Reading the interface of a minibinder against a DtxR-type protein

The target is a DtxR-type helix-turn-helix domain protein from Halogranum. Its site combines helical residues, including Lys10, Tyr14, Ala30, Arg77, His95 and Asp96, with loop residues such as Asp17, Trp91, His125 and Glu127.

Target sequence: MTPKVEDCLKAIYYLQDGDIPAASSGIASAIGVKPPTVTTMLQRMDDDGLVHYESYQGARLTERGEKGALKVLRNHRLLELFLTEELGYDWAEVHDEADVLEHHLSETLVKRIEVLLGSPAVDPHGEPIPTAASKFENARHSSR

Starting binder, a helical protein of 93 residues: SKAEEIEQKIKALEKALDKGNFLGAIEIAQELMRAIFRILSPYNEDVRELARKLLKGLGPEEAKAIAEKIVKALDADDPEEAIRILKKAMRNQ

In silico complex, binder last:
């Protein structure tokens, strides 16, 4: 998958609401492309089994598409933890770096970062499990 | 400090919006609201339920506005006012 397709999967993951598809205009705005471009992307992603796309309703993730989105989200979270905890990035800087790098991590590098961090409690959808001072576990369920 | 963490996330959100990185803004807004809920959950058990409802309804600009008010309440050491701000935001959904 290309970085642009991965960004599209992330956008749909955040914008869909259960069975309610993410509107094509919202997806286009989120990933910074023009409407004809997003329509072409969504049609191709539908053909590839990543989304269910219908004109005038938008797109929602298939099981395969959701796995793709969650892989990139997990990469993003592991990178943020690594950059802040090990390399001293502050919260104002870390997102730009993670946004670029998340598309380019090998599985080996992700695994080694995860082991270095002590296998942090990152949920299966790439969101961090809150620290011991928090009571929000697996809030990700509200995003499906 | 707790307010400082939220302030830094607000700056990251502003930067993403200014650059037209709207997907990044959505992601940062989610993280910002989750941080707020984590910080406030010790003061009120209802915060978890508010969190689930608010995350589905908030765009990045709305999340930023709420967080700015929360920072002011936290700087004043007034977590009850921060809770009232969250509850008010829920009613406006």

All structures and binding effects here are computed, and none is measured experimentally. Each trial alters the baseline, meaning the best design so far. Substitutions always refer to the binder.

What happens with Leu23Ile + Arg34Asn? In helix 2, Leu23 rests against the target's Asp7, Lys10, Ala11 and Ala30, while Arg34 forms a salt bridge with its Glu127. The variant is a far poorer predicted binder, with no reliable placement on the target. Isoleucine branches nearer the backbone and asparagine is short and neutral, so either lost fit or lost charge could be responsible.

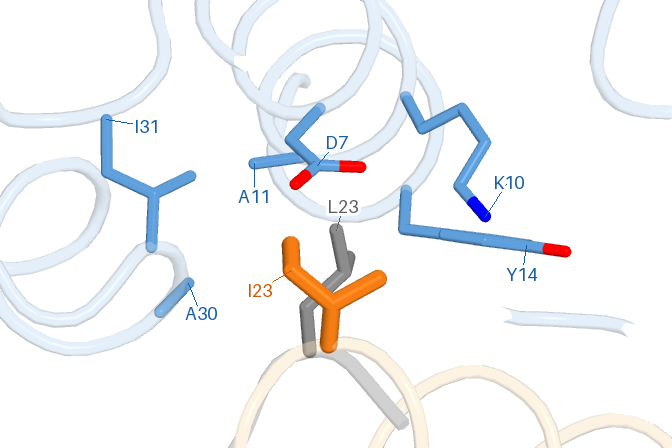
Leu23Ile near Asp7, Lys10, Ala11 and Ala30, with the old side chain gray, the new one orange and target residues blue. Only one of the repeated predictions is pictured each time, with dashes for its possible hydrogen bonds; the discussion ignores those that don't recur across predictions.

How does Glu27His + Glu31Lys fare? These helix 2 glutamates pair with the target's Lys10 and Arg77, respectively, though both also lie near acidic groups. The change is predicted to be severely damaging, and no dependable complex emerges. The salt bridges probably outweigh the nearby repulsion.

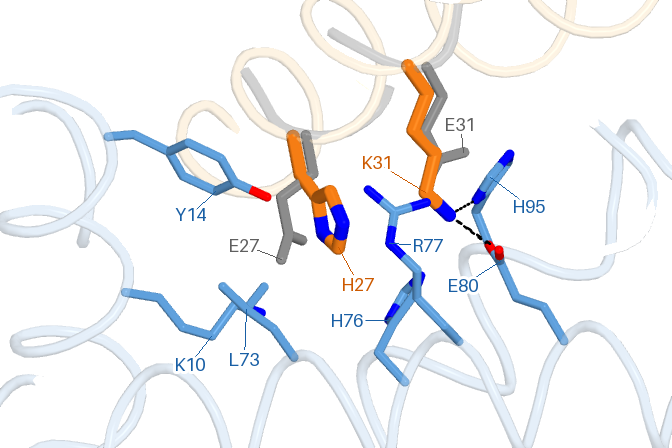
Glu27His + Glu31Lys beside the target's Lys10, Tyr14 and Arg77.

What about Gln8Asn + Arg48His? Gln8, in helix 1, lies against the target's Trp91 and hydrogen-bonds to its backbone; Arg48, in helix 3, has no lasting contact. The pair is predicted to be tolerated but is not kept. The shorter Asn8 retains the packing without the hydrogen bond, and binder Lys56 loses its salt bridge to target Asp17, suggesting that neither bond is essential.

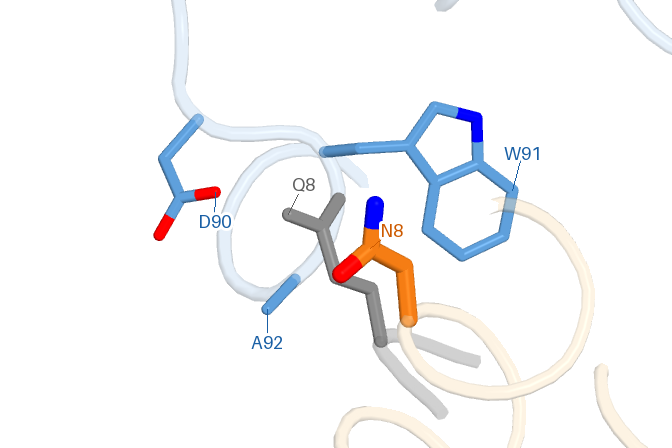
Gln8Asn beside the target's Trp91.

Does Phe37Trp + Ala51Val matter, when neither residue, in helices 2 and 3, steadily touches the target? Predicted binding is about the same, and the baseline stays. The binder shifts and brings its Glu5 against target Trp91, but the larger side chains find no partners themselves.

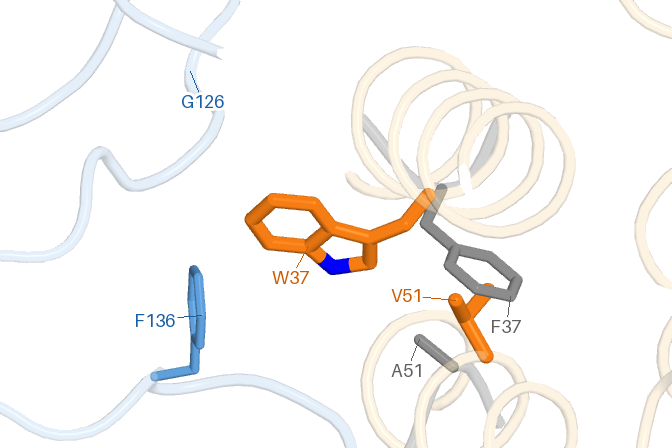
Phe37Trp + Ala51Val with the target's Gly126 and Phe136.

And Leu23Ile + Glu27Lys? Leu23 sits against the target's Ala11 and Ala30, and Glu27 touches its Tyr14 while pairing with Lys10. The calculation strongly disfavors the variant and cannot place it with confidence. Charge reversal beside Lys10 is a plausible cause, but Leu23Ile has also appeared in an earlier failure, so the blame cannot be divided.

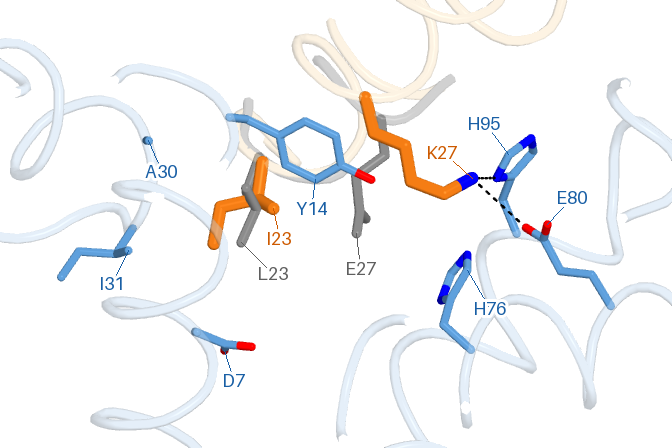
Leu23Ile + Glu27Lys near the target's Tyr14, Ala30 and His95.

What follows from Ala12Met + Phe22Asn? Ala12, in helix 1, touches the target's Ala92, and Phe22, in helix 2, covers its Ser29 and Ala30. This is a better predicted binder and becomes the baseline. Met12 reaches target His95, and Asn22 hydrogen-bonds to the Ser29 backbone. The binder also shifts, letting its Gln30 bond to the backbone of Tyr14 and its Lys56 to those of Tyr13 and Tyr14. The gain may come from this resettling as much as from either side chain.

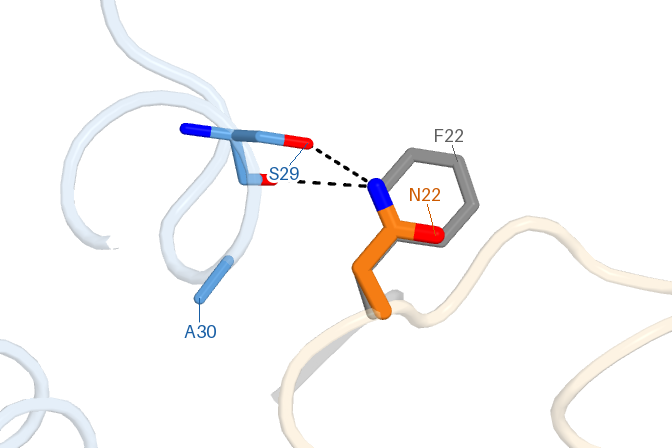
Phe22Asn beside the target's Ser29 and Ala30.

Where does Gln30Glu + Glu31Met lead? Gln30 now bonds to the target's Tyr14 backbone, while Glu31 only grazes Tyr14 and Arg77. The pair is predicted to destabilize the complex. Met31 reaches target His125 and Glu127, but Glu30, whose charged side chain cannot donate a hydrogen bond, loses the backbone link. That loss, or removing the acid near Arg77, may outweigh the added packing.

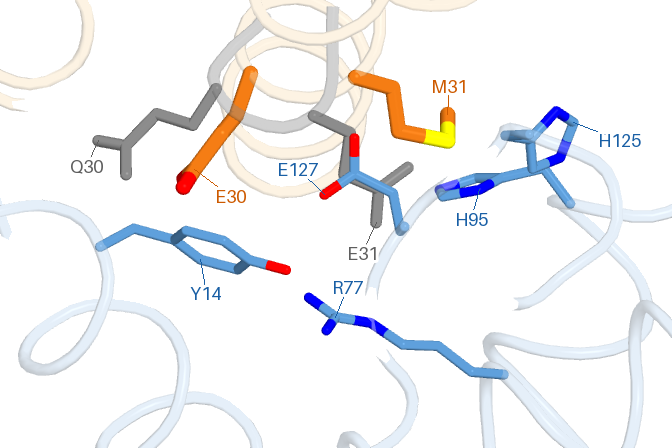
Gln30Glu + Glu31Met among the target's Tyr14, Arg77, His125 and Glu127.

What does Lys15His + Glu68Lys do? Lys15, in helix 1, bonds to the target's Ala92 backbone, and Glu68, in helix 4, makes no steady contact. The combination is predicted to be advantageous and is carried forward. His15 hydrogen-bonds to target Asp96, and binder Lys9 gains a bond to the His125 backbone. Histidine may suit this acidic neighbor, although Lys68, still out of contact, could contribute indirectly.

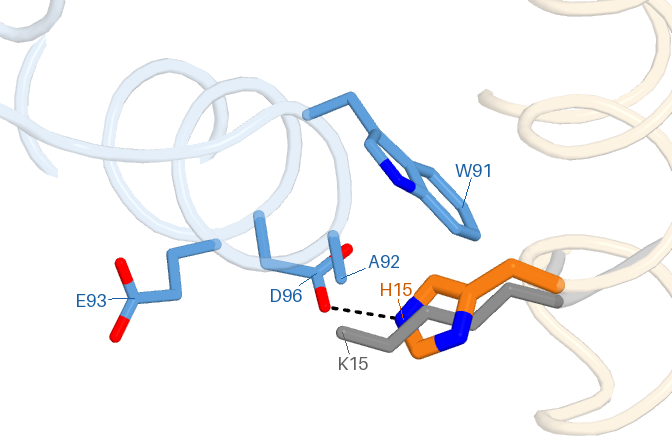
Lys15His near the target's Trp91, Ala92 and Asp96.

How about Gly24Ser + Ala35Met, both in helix 2? Gly24 brushes the target's His95, and Ala35 has no regular partner. The calculation is indifferent, so neither is adopted. Ser24 bonds to target His95 and Asp99, Met35 skims His125, and binder Arg38 bonds to the His125 backbone. However, the binder's Asn21 and Lys9 lose their bonds to Asp99 and His125, so gains and losses may cancel.

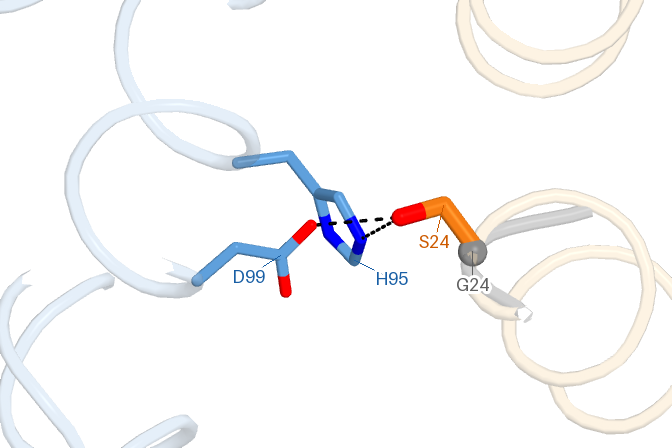
Gly24Ser beside the target's His95 and Asp99.

Does Ile28Leu + Ile70Val change anything? Ile28, in helix 2, leans on the target's His95, while Ile70, in helix 4, is out of contact. The pair is predicted to be tolerated, leaving the baseline in place. Leu28 meets the same histidine, which seems to accept either hydrophobic shape.

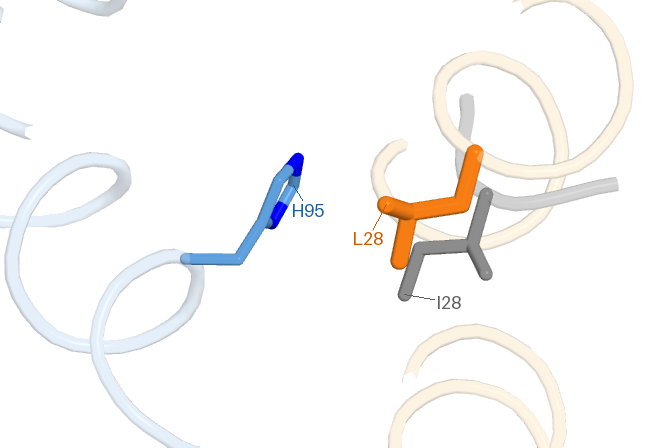
Ile28Leu beside the target's His95.

What comes of Ala35Met + Gly57Lys? Neither Ala35 nor Gly57, in helix 3, holds a contact with the target. The calculation favors this variant, the new baseline. Met35 settles against target His125, and Lys57 just reaches Asp17. Binder Arg38 replaces Lys9 in bonding to the His125 backbone, and binder Glu27 bonds to His95. Fuller coverage of the His125 loop probably helps, but Met35 brought no net gain alongside Ser24, so it cannot take sole credit.

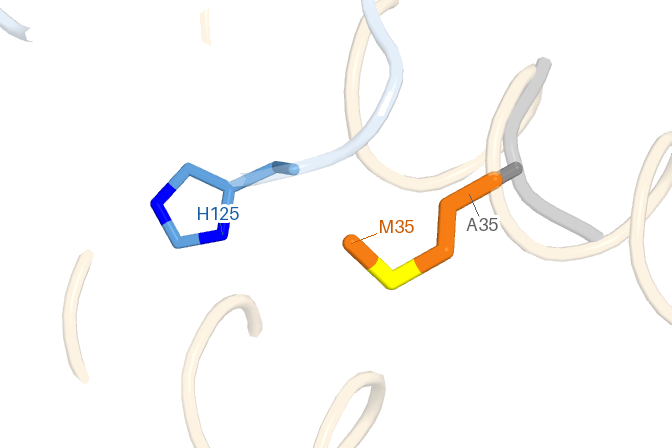
Ala35Met beside the target's His125.

What is the effect of Glu5Met + Asp75Glu, in helices 1 and 4, where neither residue steadily meets the target? Predicted binding is essentially unchanged, and the pair is not retained. Both replacements also remain out of contact, which likely explains it.

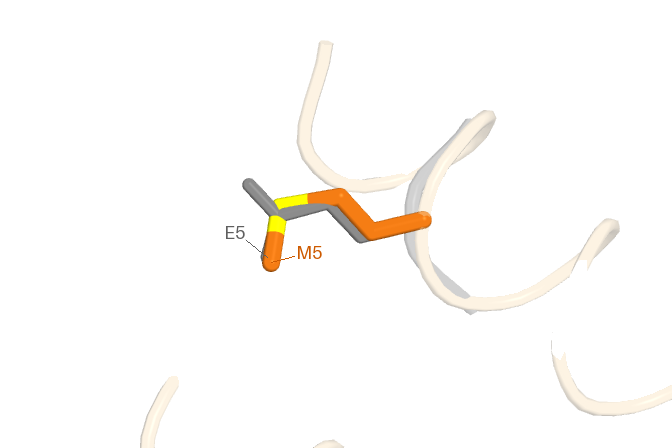
Glu5Met, with no target residue close enough to draw.

And Gln8Trp + Arg38Thr? Gln8 touches the target's Trp91; Arg38, in helix 2, bonds to its His125 backbone and lies against Gly126. The result is a much poorer predicted binder. Trp8 spreads across target Thr84, Tyr89, Asp90 and Trp91, but Thr38 loses contact, the binder shifts, and its Gln30 releases the Tyr14 backbone. Extra aromatic packing apparently cannot repay these losses and may help cause them.

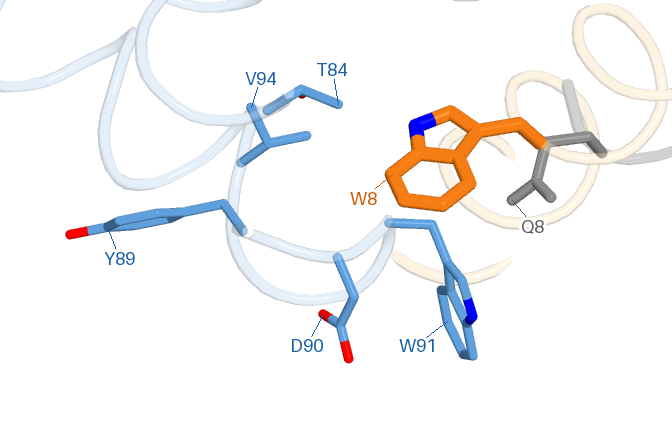
Gln8Trp among the target's Thr84, Tyr89, Asp90 and Trp91.

How does Glu31Lys + Arg38Lys compare? Glu31 forms a salt bridge with the target's Arg77 in this baseline, and Arg38 holds the His125 loop. The change is predicted to be damaging. Lys31 finds target Asp123 but puts a positive charge beside Arg77, and Lys38 makes no lasting contact. Charge alone seems insufficient at position 38, where arginine offers greater reach and more hydrogen-bond donors.

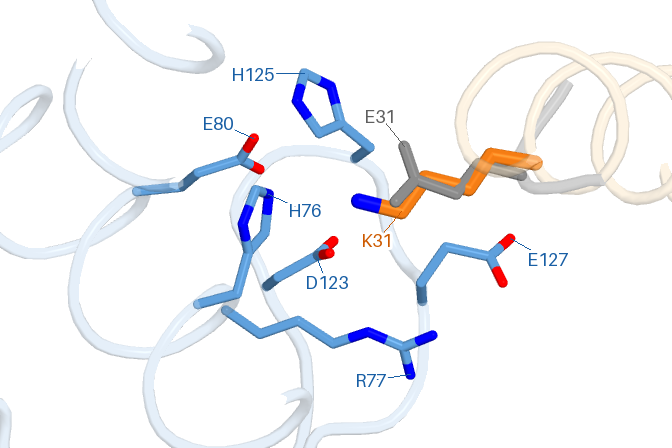
Glu31Lys near the target's Arg77, Asp123 and Glu127.

What happens with Ile26Glu + Arg34Glu? Ile26, in helix 2, nestles against the target's Tyr14 and Leu15, while Arg34 pairs with Glu127 despite lying near Arg77. The pair is predicted to destabilize the complex greatly, leaving no trustworthy arrangement. One acid would face a hydrophobic patch and the other a like charge, and either could be costly.

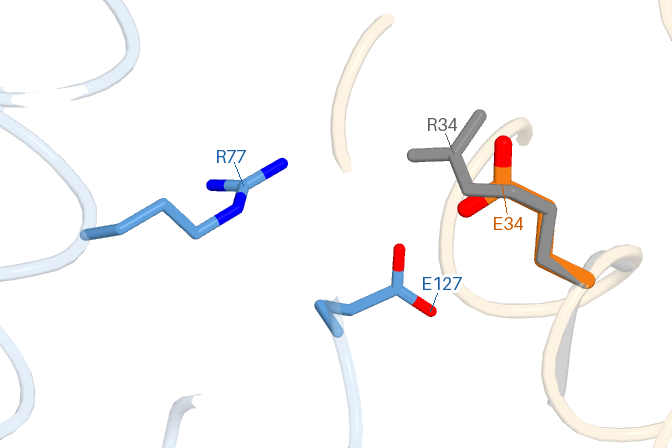
Arg34Glu, laid onto the earlier design's pose, near the target's Arg77 and Glu127.

What about Lys11Tyr + Lys56Phe? Lys11, in helix 1, touches the target's Trp91, and Lys56, in helix 3, bonds to the backbones of Tyr13, Tyr14 and Gln16. The calculation disfavors the pair. Tyr11 touches target Ala92 instead, and Phe56 rests on Gln16 and Asp17. Phenylalanine cannot donate hydrogen bonds to backbone carbonyls as lysine does, a likely source of the loss.

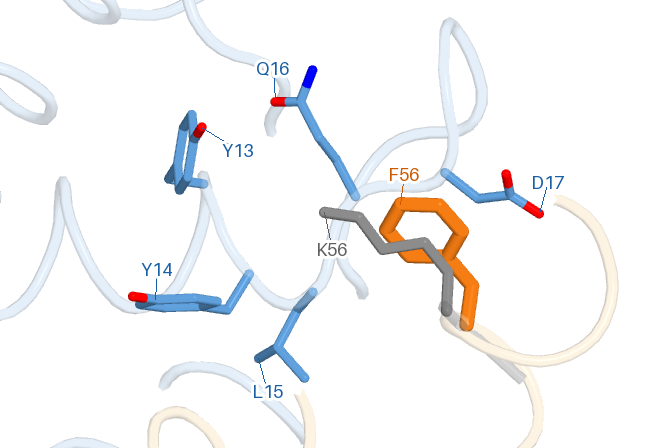
Lys56Phe beside the target's Tyr13, Tyr14, Gln16 and Asp17.

Where does Gln30Arg + Glu31Gln leave the design? Gln30 bonds to the target's Tyr14 backbone, and Glu31 pairs with Arg77. The variant is a far poorer predicted binder. Arg30 keeps the backbone bond, but neutral Gln31 gives up the salt bridge and lies against target His125 and Glu127. Binder Lys56 also loses its bonds to Tyr13 and Tyr14, perhaps because arginine brings bulk and positive charge to the same spot.

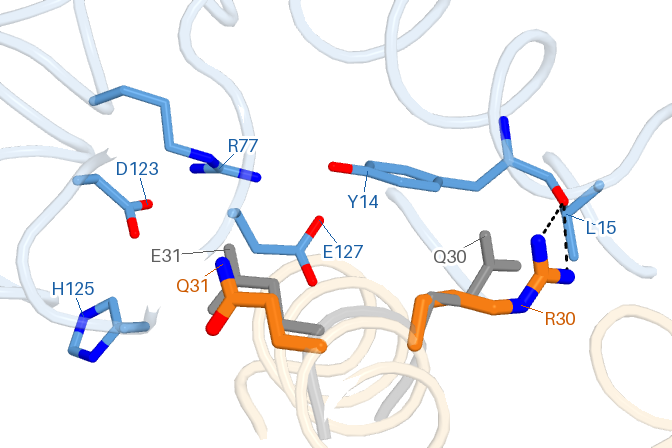
Gln30Arg + Glu31Gln near the target's Tyr14, Arg77, His125 and Glu127.

The best design carries Ala12Met + Lys15His + Phe22Asn + Ala35Met + Gly57Lys + Glu68Lys. It is a far better predicted binder than the start, with a confidently modelled interface.

Final sequence: SKAEEIEQKIKMLEHALDKGNNLGAIEIAQELMRMIFRILSPYNEDVRELARKLLKKLGPEEAKAIAKKIVKALDADDPEEAIRILKKAMRNQ

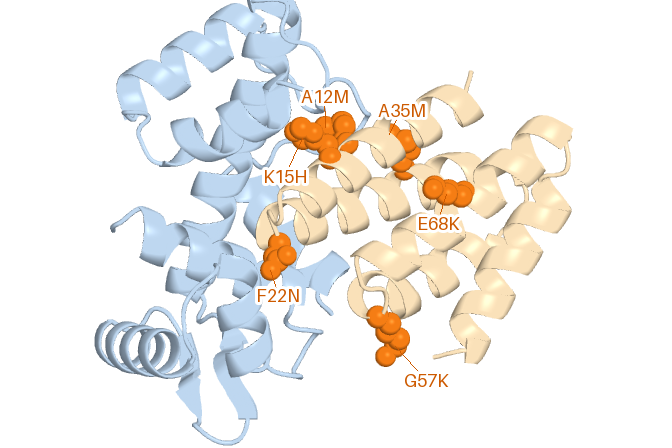
The final complex, with the target pale blue, the binder pale orange and side chains that differ from the start as orange spheres.

What, then, does this target want? Since substitutions came in pairs, individual preferences remain inferences. The predictions favor a helix 2 with hydrophobic Leu23 against target Ala11, Ile26 against Tyr14 and Leu15, and isoleucine or leucine at position 28 against His95. Around these they favor complementary charges, with binder Glu27, Glu31 and Arg34 facing target Lys10, Arg77 and Glu127.

They also favor side chains that donate hydrogen bonds to the target's backbone: Asn22 to Ser29, Gln30 to Tyr14, Arg38 to His125, and Lys56 around Tyr13 to Gln16. Binder Met12 and Met35 cover target His95 and His125, while binder His15 meets Asp96. The calculations argue against removing or reversing the paired charges, putting an acid on the hydrophobic patch, or trading backbone hydrogen bonds for extra bulk.